The starting design is a 71-residue minibinder that sits against its target, an alpha/beta hydrolase family protein from Ruminococcus, using two helices and the loop between them.

Target sequence: MKILNIHGFRGSAENAAFGALTAIGHDVVSPPFDYDAVAPDEVAEKLRGIITEYTPQYIVGTSYGGFFAAVLSAETGIPAVLVNPCLMPFYHLPLLGYEGDIAPMVRLFGELAKADRSIIHCIIGGSDELIDTHSLETNYYGADNITVIPEGLHSGATLPLTEYFLEVIR

Starting sequence: SEESEDFEFFAEKQVKALRRFIERHGRKPTQAQKDKIFARVEEKLAARKARRAAGEDVDDDDDDDDDDDDI

Every structure and binding outcome here is a computed prediction, and none comes from an experiment.

On the binder's first helix, F7, F10 and A11 gather around target F109, while V15 meets target F90 and I102, and L18 meets target Y91 and L95. The loop's K28 hydrogen-bonds to the backbone of target L95. On the second helix, K34 forms a salt bridge with target D132, and F38 rests against target M88, Y91, T133 and L136. Each step makes substitutions in the current lead, initially this design.

Q: What do S4E in the first helix and R27H in the loop do?

A: Predicted binding is about the same, so the lead stays. E4 still touches target G110 but lacks serine's hydrogen bond to its backbone. Binder E12 gains contact with target V106, perhaps compensating. Position 27 has no lasting contact either way.

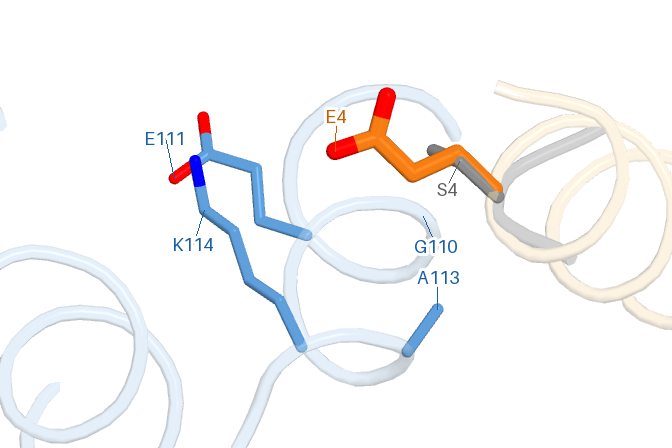
S4E near target G110, E111, A113 and K114, with the old side chain gray, the new one orange and target residues blue. In every panel, a dashed line is a polar contact in that particular model; the description keeps to bonds found in a majority of the models.

Q: How do E8N and L18F, both in the first helix, fare?

A: The variant is much less likely to bind, by the model. E8 lies against target V106 and L18 against target Y91 and L95, but the variant cannot be placed reliably. Shorter reach at 8 or extra bulk at 18 could be responsible.

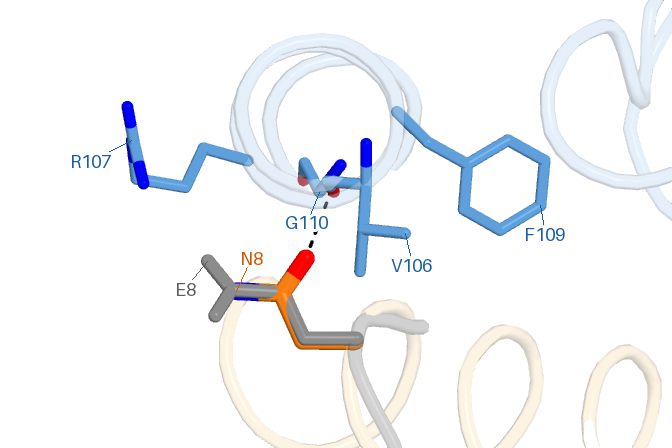
E8N beside target V106, R107, F109 and G110.

Q: What happens with K28G and P29T in the loop?

A: Predicted binding is far weaker, with no dependable arrangement of the complex. Glycine removes the side chain that rests on target L95, and threonine replaces a proline that grazes target Y91. Both add flexibility, which may loosen the link between the helices.

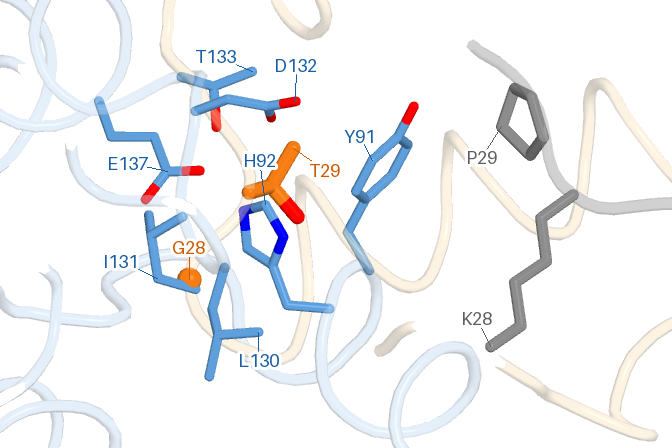
K28G and P29T laid onto the earlier design's pose, near target Y91, H92, D132 and T133.

Q: And E12D with V15M in the first helix?

A: This pair is predicted to bind more weakly. Position 12 only brushes target V106 in either form. M15 keeps valine's contact with target I102 but loses F90. Binder Q14 also leaves target M88, and both L18's packing and K28's hydrogen bond at target L95 disappear, suggesting that the longer methionine may shift the helix.

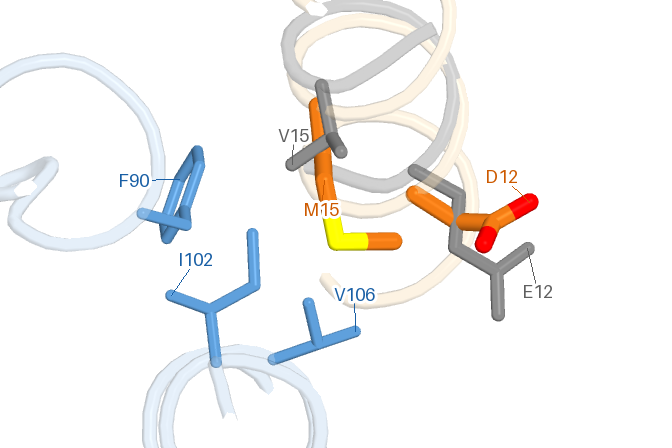
V15M and E12D with target F90, I102 and V106.

Q: What follows from E8Q in the first helix and Q31K in the second?

A: The design is predicted to bind more tightly and becomes the current lead. Q8 stays against target V106, K31 retains the packing and backbone hydrogen bond at target D132, and binder D35 now reaches target L136. Removing a negative charge near target R107 and adding a positive one near D132 may both help, though their effects are not separated.

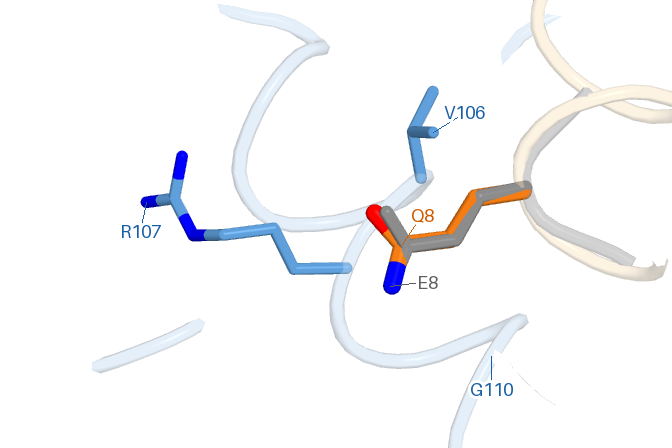
E8Q beside target V106, R107 and G110.

Q: What about Q8N and F10I in the first helix?

A: The model rates binding much less likely and finds no trustworthy pose. In the lead, Q8 meets target V106 and F10 spans target M88, F109 and Y141. Both replacements are shorter, and isoleucine probably cannot cover the same surface as a flat ring.

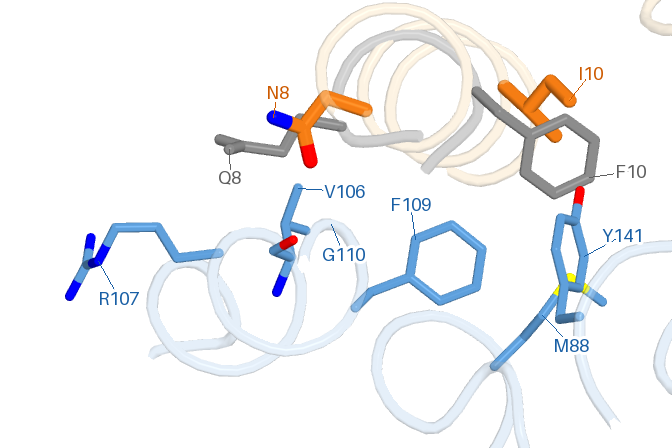
F10I and Q8N with target M88, V106, F109 and Y141.

Q: How does the first helix take F7L and Q14R?

A: Binding is predicted to be far weaker. The lead's F7 touches target F109, G110, L112, A113 and Y141, and its Q14 touches target M88 and Y91. The variant's placement is uncertain, so either losing the ring or bringing a charge to a largely nonpolar patch could be the cause.

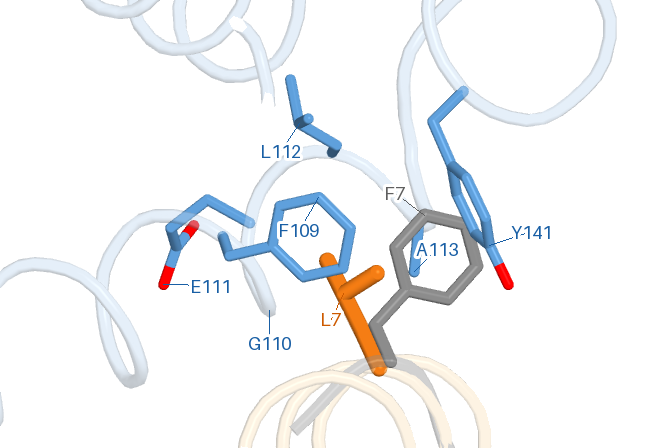
F7L laid onto the earlier design's pose, among target F109, L112, A113 and Y141.

Q: What comes of A11V and I22F, also in the first helix?

A: The modelled chance of binding falls sharply, and no clear pose emerges. A11 nestles among target F90, V106 and F109, where a branched valine may not fit. I22 only skims target L95, although a ring there could also interfere.

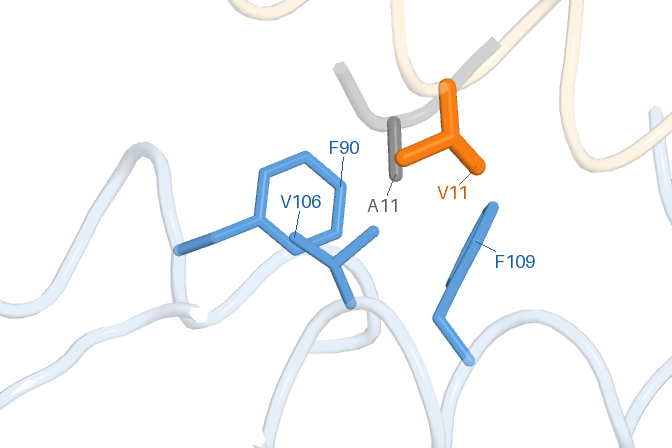
A11V among target F90, V106 and F109.

Q: What if Q8A and K31W are made, one on each helix?

A: The variant is predicted to bind much more weakly. A8 only grazes target V106 and G110, giving up glutamine's packing on V106. W31 keeps the contact and backbone hydrogen bond with target D132, but offers that acidic residue no positive charge. Either loss may matter.

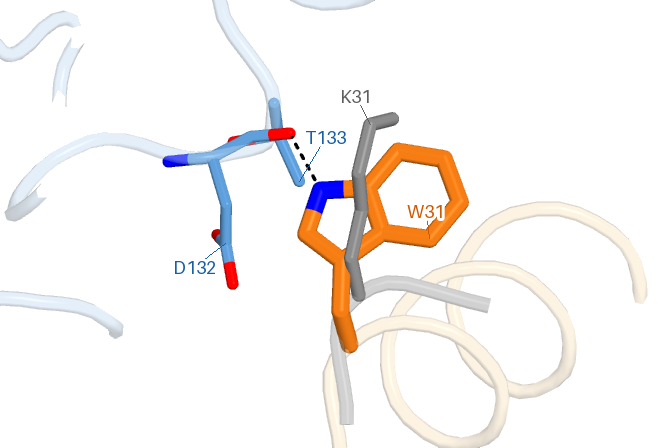
K31W beside target D132 and T133.

Q: How do F7W in the first helix and F38N in the second compare with the lead?

A: They make binding far less likely, by the model. W7 gains target Y140 but loses G110 and Y141. F38 in the current lead spans target M88, L136, E137 and Y140, whereas the small, polar N38 keeps only L136. Binder F10 also loses target M88 and F109, and K31 loses its hydrogen bond, suggesting a broadly disturbed fit.

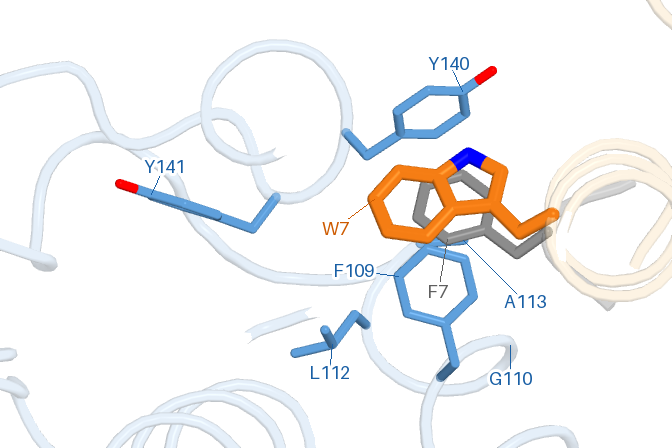
F7W among target F109, L112, A113, Y140 and Y141.

Q: What does A11V do alongside E42M in the second helix?

A: Predicted binding is much weaker, and the complex cannot be modelled with confidence. The lead's E42 rests on target Y140, so its replacement may contribute. Still, both variants carrying V11 fare similarly, which suggests there is little room beside target F90, V106 and F109.

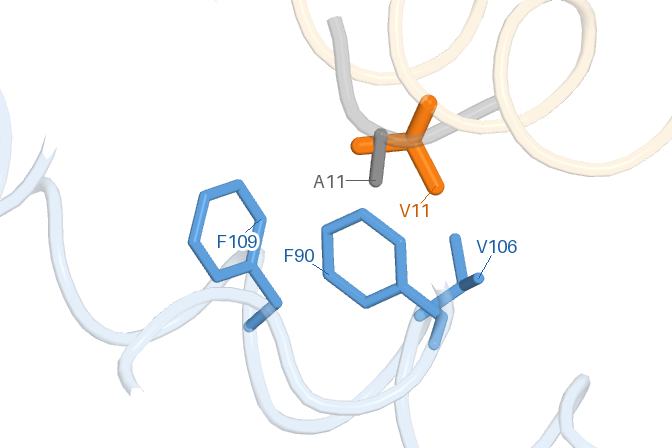
A11V facing target F90, V106 and F109.

Q: What is the effect of I37E and E42P in the second helix?

A: The design is less likely to bind, by the model. E37 loses isoleucine's faint touch on target Y91, while P42 still meets target Y140. Binder F38 trades target Y140 for Y91 and T133, and binder F10 loses target M88 and F109. Proline's tendency to distort helices may explain the rearrangement.

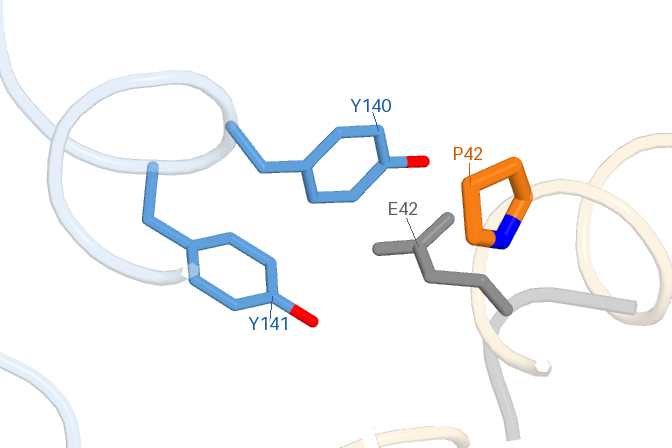
E42P beside target Y140 and Y141.

Q: And F7V with E42D, one on each helix?

A: Much weaker binding is predicted, without a reliable pose. Valine may be too short to fill F7's place between target F109, L112 and Y141, and aspartate may fall short of E42's partner, target Y140. Both also favor helices less than the residues they replace.

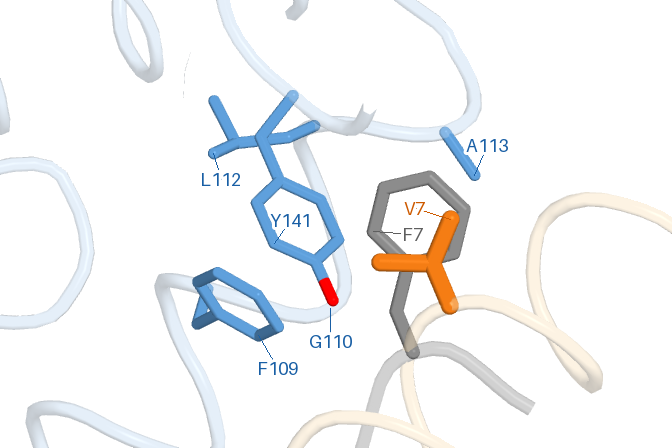
F7V among target F109, G110, L112, A113 and Y141.

Q: Where do K31Y and F38L in the second helix leave the design?

A: It is far less likely to bind, by the model. Y31 touches target D132 without lysine's charge or the backbone hydrogen bond. L38 keeps target L136 but loses M88, E137 and Y140, just as asparagine does, suggesting that this position needs reach as well as nonpolar character.

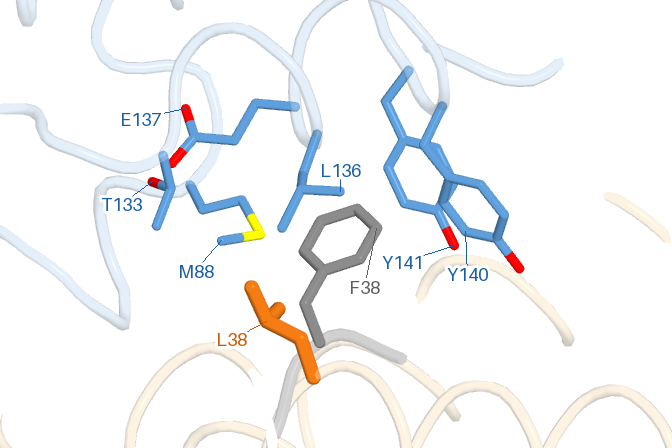
F38L with target M88, L136, E137 and Y140.

Q: What do E3Q and F10L do in the first helix?

A: They weaken predicted binding. Q3 only brushes target A113, which E3 packs against. L10 holds on to target F109 but loses M88 and Y141, again suggesting that a ring bridges this patch better than an aliphatic side chain.

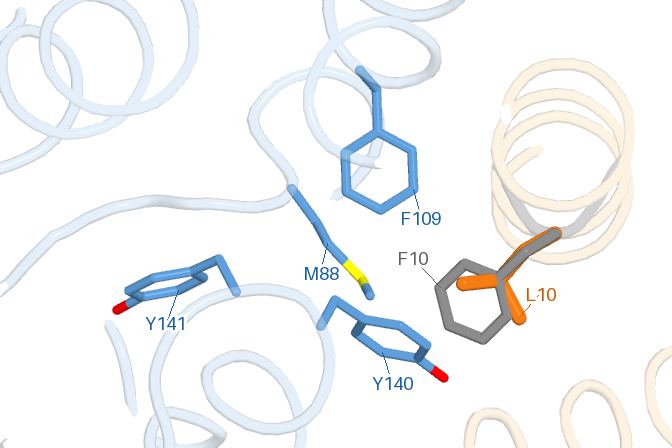
F10L with target M88, F109, Y140 and Y141.

Q: How about E2D in the first helix and D35F in the second?

A: The variant is predicted to bind more tightly and takes over as the current lead. Position 2 makes no stable contact before or after. D35 touches only target L136, whereas F35 covers T133 too, plausibly because a ring suits that surface better than a charge, though the substitution is not tested alone. The gain comes despite losing K31's hydrogen bond to target D132, F38's contact with target E137 and E42's with target Y140.

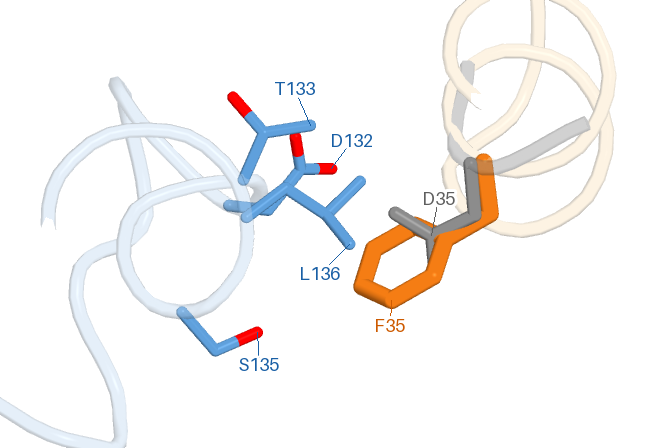
D35F beside target D132, T133, S135 and L136.

Q: What happens when F7L is paired with Q14M in the first helix?

A: Predicted binding is essentially unchanged, and the lead is kept. L7 loses target Y141 but retains F109, G110, L112 and A113, while M14 adds target Y91 to glutamine's contact with M88. Leucine is therefore tolerable here. That casts suspicion on arginine in the earlier F7L and Q14R pair, although the lead has also changed since then.

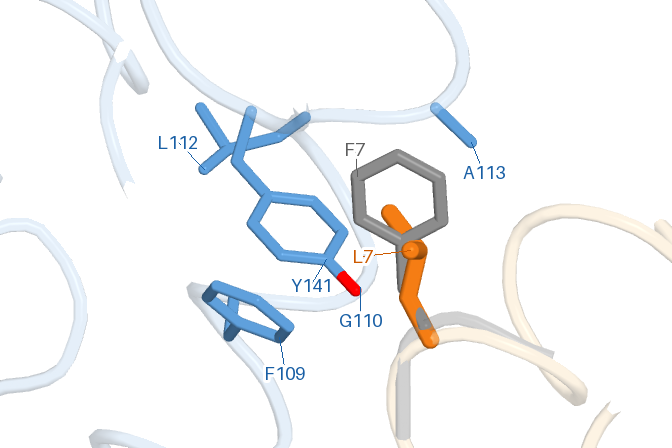
F7L among target F109, G110, L112, A113 and Y141.

Q: Which design is best overall?

A: The one carrying E2D, E8Q, Q31K and D35F. It is predicted to bind far more tightly than the start, through a confidently modelled interface in which Q8 also touches target R107 and E42 hydrogen-bonds to target Y141.

Final sequence: SDESEDFQFFAEKQVKALRRFIERHGRKPTKAQKFKIFARVEEKLAARKARRAAGEDVDDDDDDDDDDDDI

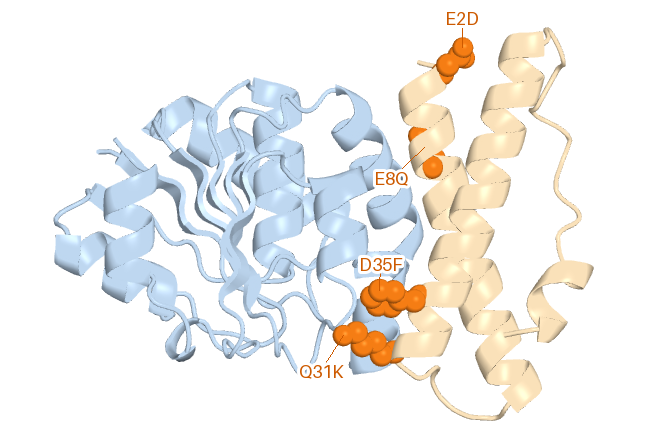
The whole final complex, with the target pale blue, the binder pale orange and side chains that differ from the start as orange spheres.

Q: What does this target want from a binder?

A: The predictions favor broad nonpolar coverage of target M88, F109, L136 and Y141, supplied by phenylalanines at binder positions 7, 10, 35 and 38. Leucine can serve at 7 alongside M14. They also favor a small alanine at 11, compact V15 and L18 against target F90, Y91 and L95, and a loop that keeps K28 and P29. Among polar residues, the preferred design has glutamine at 8 beside target V106 and R107, and lysines at 31 and 34 beside target D132.

Because substitutions come in pairs, the individual cautions are inferences. The predictions disfavor losing the rings at 10 or 38, shortening 8, enlarging 11, 15 or 18, and placing valine or tryptophan at 7, arginine at 14 or an aromatic residue at 31. They also argue against loosening the loop or putting proline into the second helix.